The target is Dps, a ferritin-like bacterial protein that stores iron and protects DNA from oxidative damage. The site is a mostly helical surface, together with a stretch near the target's N-terminus, and the binder is an 84-residue helical miniprotein.

Target sequence: MATKQITIPAAQGDLARPSGVAQYLTPVVHDLVALAVNAKQAHWHVRGTNFVGVHEFLDEVVAHAQDASDEVAERIVALGLPVDARIATVADRTTTPVLSDGFQQSNVTIREMVAQLDAAIVTVYAAVDGLDSVDPVSQDIVIALAQQLDKDRWFLASHIAE

Starting binder sequence: SEEELRRELTERAFLIVLAFAKSNGVEVSEERLRELAEEIADLVLRAAKYPEERERLKREVVEEYGITAKFFELLVSFAEMAMQ

Predicted complex (target, then binder):
């Protein structure tokens, strides 16, 4: 009988401290910084049905992403390691997809921003898994972040017109 | 709208299994990831509907699918919130 197991063996090497923890947290910072930038861009350019709701909620997504990026980055620094989140580095390393430029109808904006959130969520889920039994303090940070991003995705997706 | 909840749970489970495959460098077809996601979502929905089975279902998901118990609880928590 074929196994249903989808996880593979624990990460190799010494990931218990601090460079191993930063391996999982740094991509999270990159995606959160990109998410904040892209959410603000979308906030400026959304038009059409449900404009006010989407326009205002995207600014909450910006605030959530900025606060979370600060918390995750400060965890890395507290462990004694630098984090490189300069604009060129974020642009090169983020997993968030390219956002359309210019004005967009709200249904397009919602679809594109859900894709932004999903990219960040995948990175965050990888950190939750990778930090399990490695660093519970860092894991708790990314679990709380996962909950916030899941909620933001749900609320944004719920703005889709009937 | 139990059907909508099942769909949402499947999407979340899909992101979880995709994250695991990517972080571990495992090549898994999107079709297979979808199948796993649907199975996990069904177990989560049952755990949300029947709290007395939750611990058993949690063990089943961890042992059969290898995802961490924390992800199972995250999904059940979402389902419980959405059912309100």
């Amino acid at each position: 009988m074929a196994t249903k197991q989808i996880t593979i063996p624990a990460a190799q090497g010494d990931l218990a401290r601090p460079s191993g923890v930063a391996q999982y947290l740094t991509p999270v910072v990159h995606d959160l910084v990109a998410l904040a930038v892209n959410a603000k861009q979308a906030h400026w350019h959304v038009r059409g049905t449900n404009f006010v709701g989407v326009h205002e909620f995207l600014d909450e997504v910006v605030a959530h992403a900025q606060d979370a990026s600060d918390e995750v980055a400060e965890r890395i620094v507290a462990l004694g390691l630098p984090v490189d989140a300069r604009i060129a580095t974020v642009a090169d390393r983020t997993t968030t997809p390219v956002l359309s430029d210019g004005f967009q109808q709200s249904n397009v904006t919602i679809r594109e921003m859900v894709a932004q959130l999903d990219a960040a969520i995948v990175t965050v889920y990888a950190a939750v898994d990778g930090l399990d039994s490695v660093d519970p303090v860092s894991q708790d940070i990314v679990i709380a972040l996962a909950q916030q991003l899941d909620k933001d995705r749900w609320f944004l997706a719920s703005h889709i017109a009937e | 709208s139990e059907e909508e909840l099942r769909r949402e749970l499947t999407e979340r489970a899909f992101l979880i299994v995709l994250a695991f495959a990517k972080s571990n460098g495992v090549e898994v077809s999107e079709e297979r990831l979808r199948e796993l996601a649907e199975e996990i979502a069904d177990l989560v929905l049952r755990a949300a509907k029947y709290p007395e089975e939750r611990e058993r279902l949690k063990r089943e998901v961890v042992e059969e699918y290898g995802i961490t118990a924390k992800f199972f609880e995250l999904l059940v928590s979402f389902a419980e919130m959405a059912m309100q």

All structures here are predictions, and the binding outcomes are computed from them, not measured. Each variant is made from, and compared with, the best design so far, called the working design.

## Variant 1: E8I

E8I, in the binder's first helix, is expected to reduce affinity. The glutamate forms a salt bridge with target R153, which isoleucine cannot do. That loss may be the cause, but the variant has no reliably predicted placement to inspect.

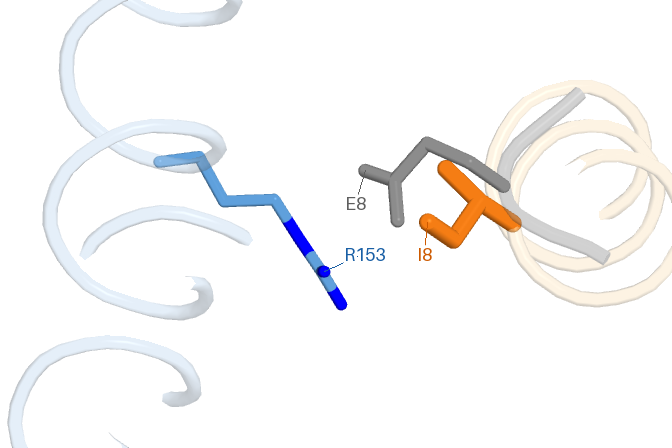
E8I beside target R153, with the old side chain in gray, the new one in orange and the target's residue in blue. Only one of the repeated predictions is pictured each time, with dashes for its possible hydrogen bonds; the text counts only contacts that most of the models share.

## Variant 2: F20E

Reduced affinity is also expected from F20E, further along helix 1. The phenylalanine rests against target D129. The new binding geometry is uncertain, but putting an acid next to that aspartate plausibly causes repulsion.

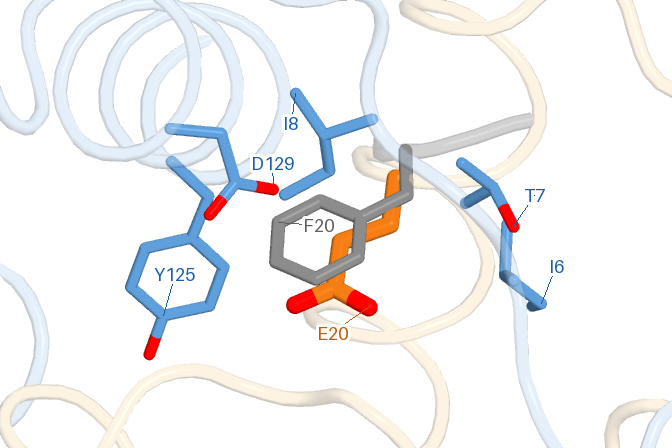
F20E with target I6, I8, Y125 and D129.

## Variant 3: N24E

The helix 1 mutation N24E is expected to reduce affinity. Asparagine touches I8 in the target's N-terminal loop, while the glutamate variant does not dock convincingly. Negative charge near target D129 may again be the problem.

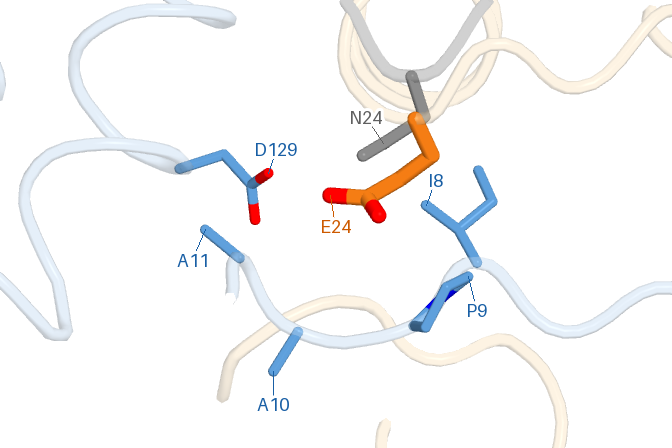
N24E with target I8, P9 and D129.

## Variant 4: K70S

In helix 4, K70S is expected to reduce affinity. The lysine forms a salt bridge with target D132, hydrogen-bonds to Q139 and lies against I143. Serine is probably too short for these jobs, though the modelled complex is too uncertain to show it.

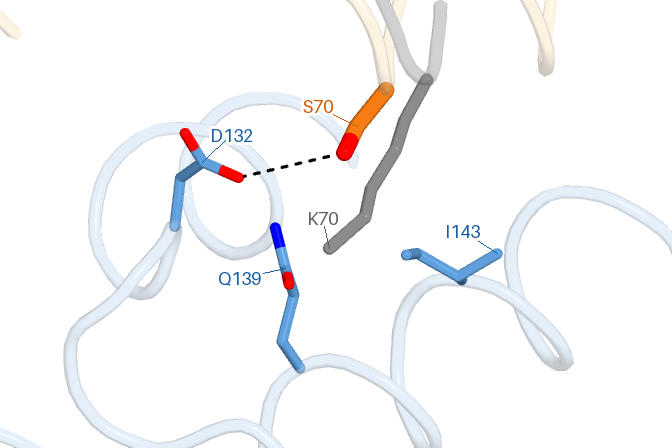
K70S with target D132, Q139 and I143.

## Variant 5: N24R and F71I

Together, N24R and F71I are expected to enhance affinity. Arginine keeps the contact with target I8, adding a hydrogen bond to the backbone of I6 and a salt bridge with D129. In helix 4, isoleucine retains the phenylalanine's contacts with target Y125 and V128 but not D129.

Pairing a positive charge with target D129 is an appealing explanation, although neither mutation is tested alone. Both enter the working design.

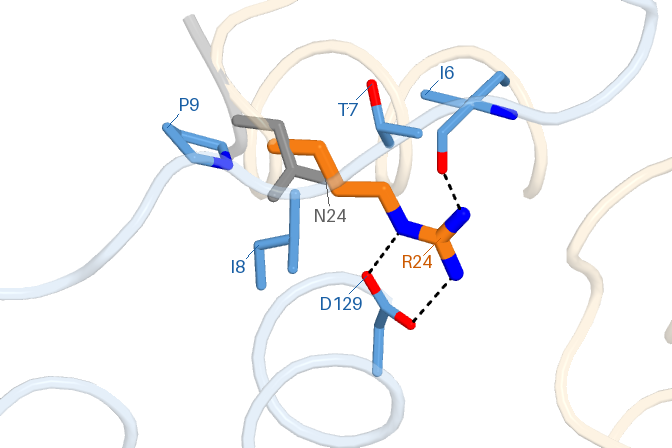
N24R with target I6, I8 and D129.

## Variant 6: I16P

I16P is expected to leave affinity about the same. Either residue at this helix 1 position touches target Y125. Proline usually strains a helix, and the contacts do not clearly explain why it is tolerated here. The working design keeps isoleucine.

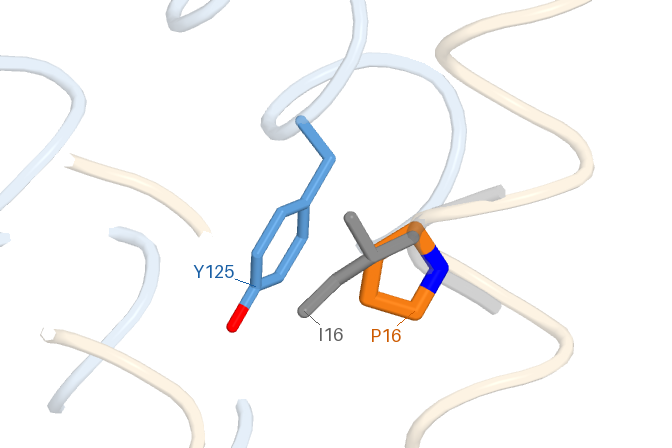
I16P beside target Y125.

## Variant 7: R12H

R12H, in helix 1, is expected to enhance affinity greatly. Arginine's salt bridge with target D150 becomes a hydrogen bond from histidine. Meanwhile, binder I71 gains contact with target D129, and binder L74 with target Y125 and I143.

Two salt bridges elsewhere also disappear, so the benefit may come from a more compact residue letting the helices settle against the target. H12 is carried forward.

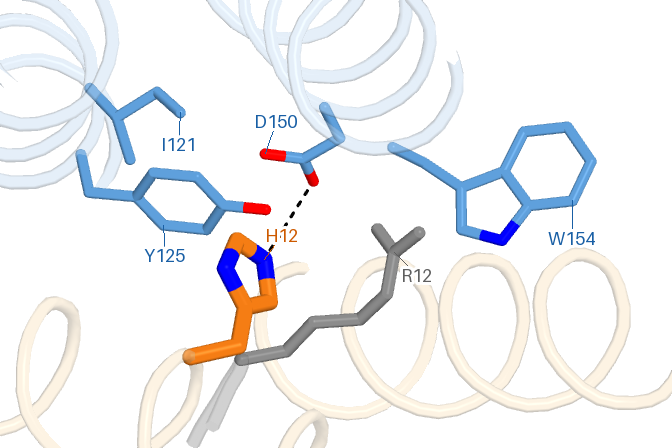
R12H with target Y125, D150 and W154.

## Variant 8: M81F

A large reduction in affinity is expected from M81F, late in helix 4. Methionine lies against target K151 and W154, and phenylalanine keeps both while also reaching F155. However, binder I71 loses target D129, and binder L74 loses target A146. The rigid ring may gain its local contact by shifting the rest of the helix.

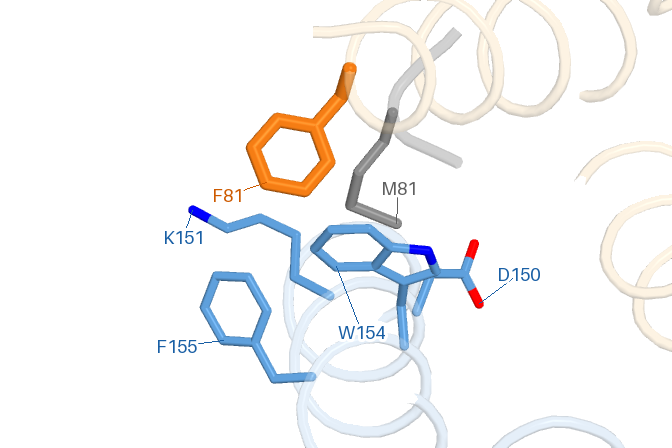
M81F with target K151, W154 and F155.

## Variant 9: I16V

I16V is expected to enhance affinity. Valine still touches target Y125, and the neighboring binder residue L15 regains contact with target I121. Trimming one carbon may allow a closer fit while keeping a hydrophobic group against the tyrosine. V16 joins the working design.

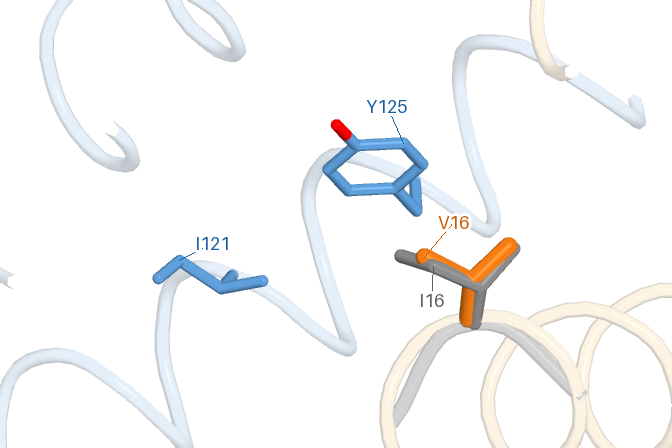
I16V with target I121 and Y125.

## Variant 10: S23N

With S23N in helix 1, the expectation is reduced affinity. Serine hydrogen-bonds to both target D129 and the backbone of A126. Asparagine keeps the first bond but loses the second, suggesting that the short hydroxyl better matches this spacing.

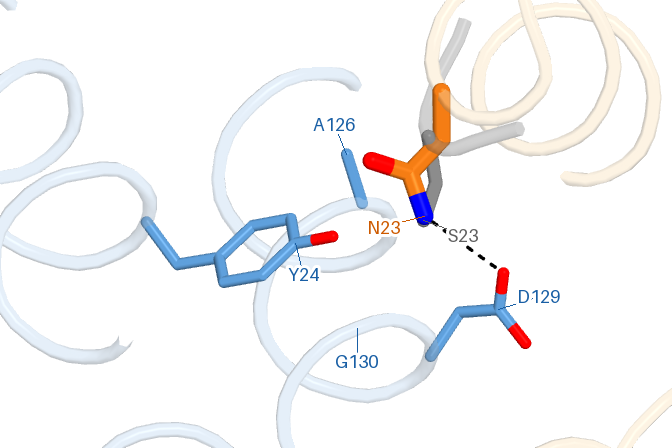
S23N with target A126, D129 and G130.

## Variant 11: I71L

Little change in affinity is expected from I71L. Leucine preserves the contacts with target Y125 and V128 and gives up the one with D129. This patch seems to accept either aliphatic shape, and I71 stays.

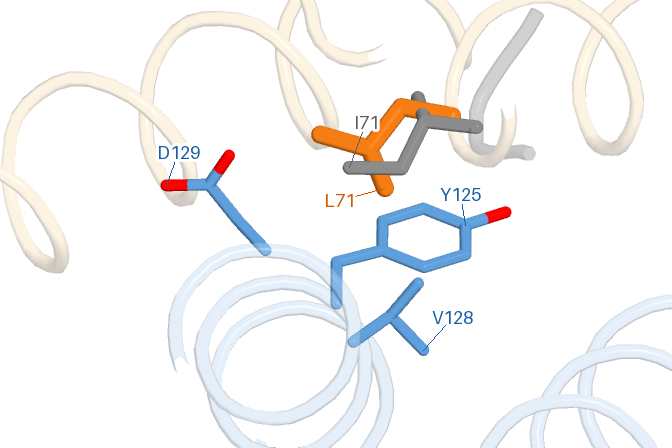
I71L with target Y125, V128 and D129.

## Variant 12: E63A and L74Q

Combining E63A and L74Q is expected to reduce affinity sharply. In helix 3, E63 makes a backbone hydrogen bond to target Q5, a residue the alanine only grazes. In helix 4, L74 nestles among target Y125, I143, A146 and Q147. Glutamine adds hydrogen bonds to target Y125 and D150 but loses I143 and A146.

Polar bonds may be poor compensation for that hydrophobic packing, though the two mutations' effects cannot be separated.

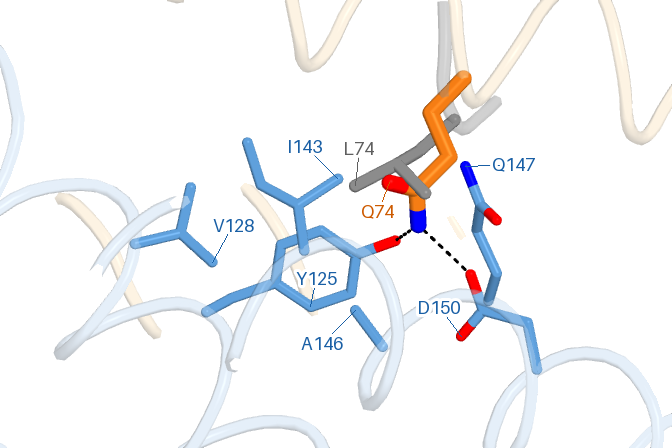
L74Q with target Y125, I143, A146, Q147 and D150.

## Variant 13: M81R

M81R is expected to reduce affinity. Arginine holds on to target W154 but loses methionine's contact with K151, perhaps because the positive charges repel. As with phenylalanine here, binder L74 also loses target A146, hinting that larger replacements disturb helix 4.

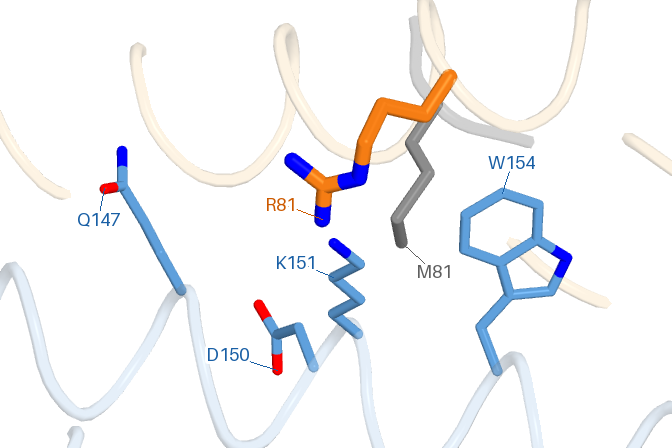
M81R with target K151 and W154.

## Variant 14: H12R and L15A

The helix 1 pair H12R and L15A is expected to reduce affinity greatly. Arginine restores the salt bridge with target D150. Alanine gives up leucine's contacts with target D118, I121 and V122, touching Y125 instead.

Undoing the favorable R12H probably accounts for some of the drop. The lost leucine packing may add to it, but L15A is not tested alone.

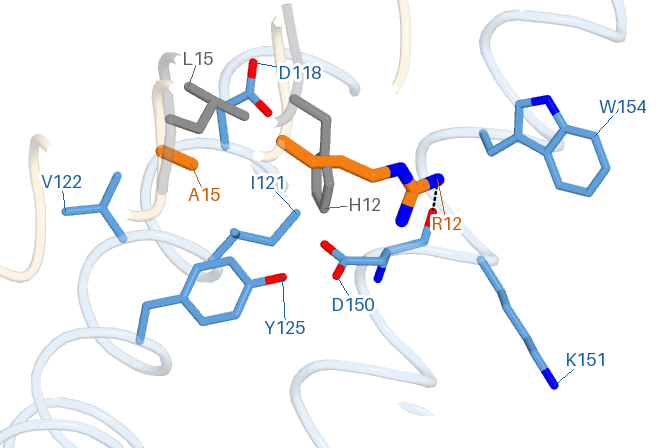
H12R and L15A with target D118, I121, V122, Y125 and D150.

## Variant 15: K70D

Reversing a charge with K70D is expected to reduce affinity steeply. In the working design, lysine hydrogen-bonds to target Q139 and leans on I143. No trustworthy complex emerges with aspartate. Like serine it lacks lysine's reach, and it would also bring negative charge near target D132.

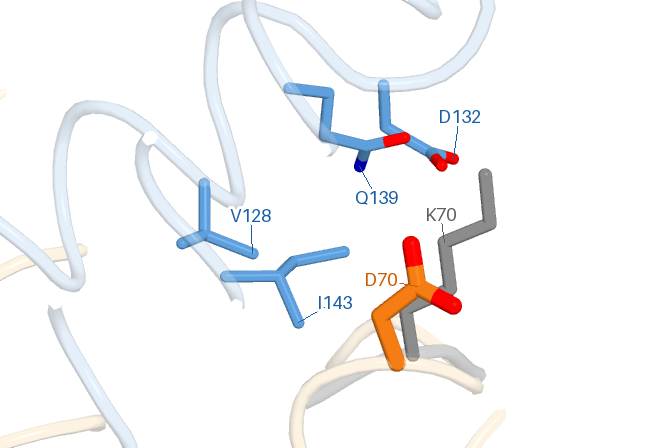
K70D, laid onto the working design's pose, with target D132, Q139 and I143.

## Variant 16: A19Y and R24M

Much reduced affinity is expected when A19Y accompanies R24M in helix 1. Alanine sits against target V122, Y125 and A126, whereas tyrosine keeps only A126 of these and hydrogen-bonds to D129. Methionine makes no lasting contact, forfeiting arginine's hold on target I8 and D129.

Binder S23 also loses both hydrogen bonds. Crowding and the missing salt bridge could each contribute.

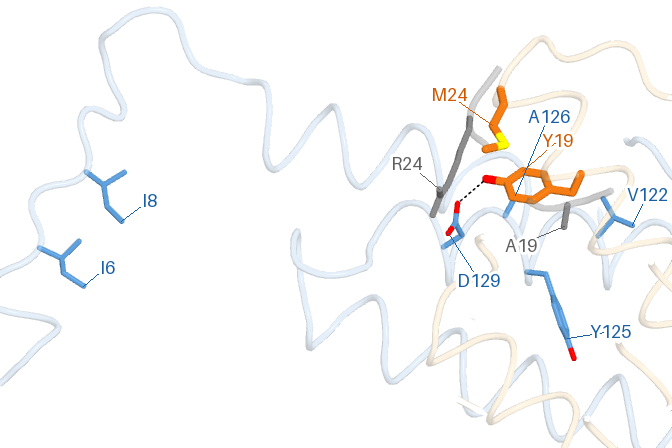
A19Y and R24M with target I8, V122, Y125, A126 and D129.

## Variant 17: A19M

On its own, A19M is expected to reduce affinity. Methionine touches the same target residues as alanine, but binder S23 loses target A126, and binder L15 loses target I121. As with tyrosine, extra bulk may prop helix 1 away from the surface.

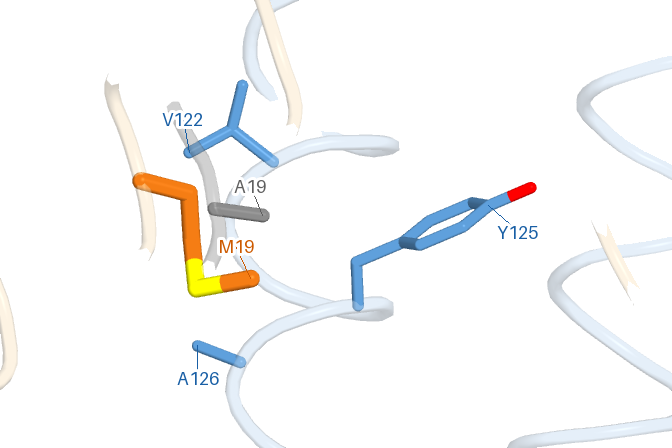
A19M with target V122, Y125 and A126.

## Variant 18: S23D and L74V

Pairing S23D with L74V is expected to reduce affinity. Aspartate loses serine's hydrogen bonds and, while reaching target Y24, puts its charge close to target D129. Valine keeps target Y125 and Q147 but falls short of I143 and A146. Repulsion, thinner packing or both could be responsible.

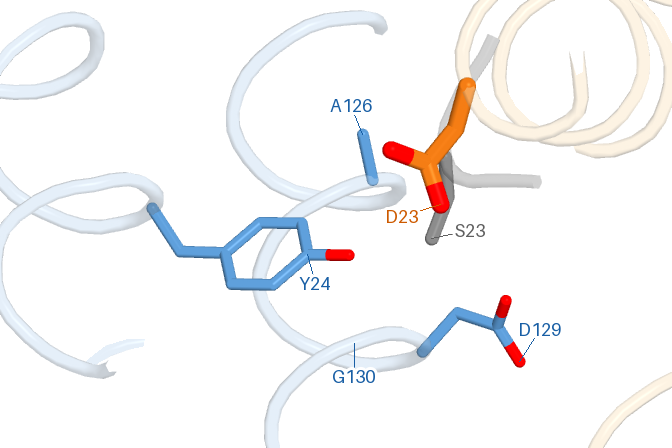
S23D with target Y24, A126 and D129.

## What the target wants

The best design overall is variant 9, which carries R12H, I16V, N24R and F71I. It has a confidently predicted interface and is expected to have greatly enhanced affinity relative to the start.

Final binder sequence: SEEELRRELTEHAFLVVLAFAKSRGVEVSEERLRELAEEIADLVLRAAKYPEERERLKREVVEEYGITAKIFELLVSFAEMAMQ

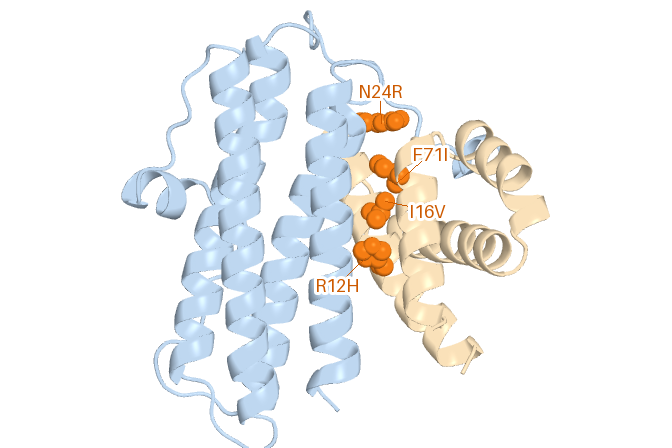
The final complex, with the target in pale blue, the binder in pale orange and side chains that differ from the start as orange spheres.

The predictions favor a binder whose first and fourth helices fit modestly sized hydrophobic residues around target Y125. Binder L15, V16 and a small A19 cover the target helix from D118 to A126. Isoleucine or leucine suits binder position 71, leucine at 74 reaches target I143 and A146, and flexible methionine at 81 suits target K151 and W154.

Around that core, the favored polar residues are histidine at binder position 12 for target D150, serine at 23 and arginine at 24 for target D129, and lysine at 70 for target Q139. Binder F20 and the backbone of helix 3 hold the target's N-terminal stretch. Glutamate is preferred over isoleucine at binder position 8, although its salt bridge is absent from the final model.

The predictions disfavor acidic side chains near target D129 and D132, extra bulk at binder positions 19, 23 and 81, and, on the less direct evidence of paired mutations, shorter or polar replacements for the leucines at 15 and 74.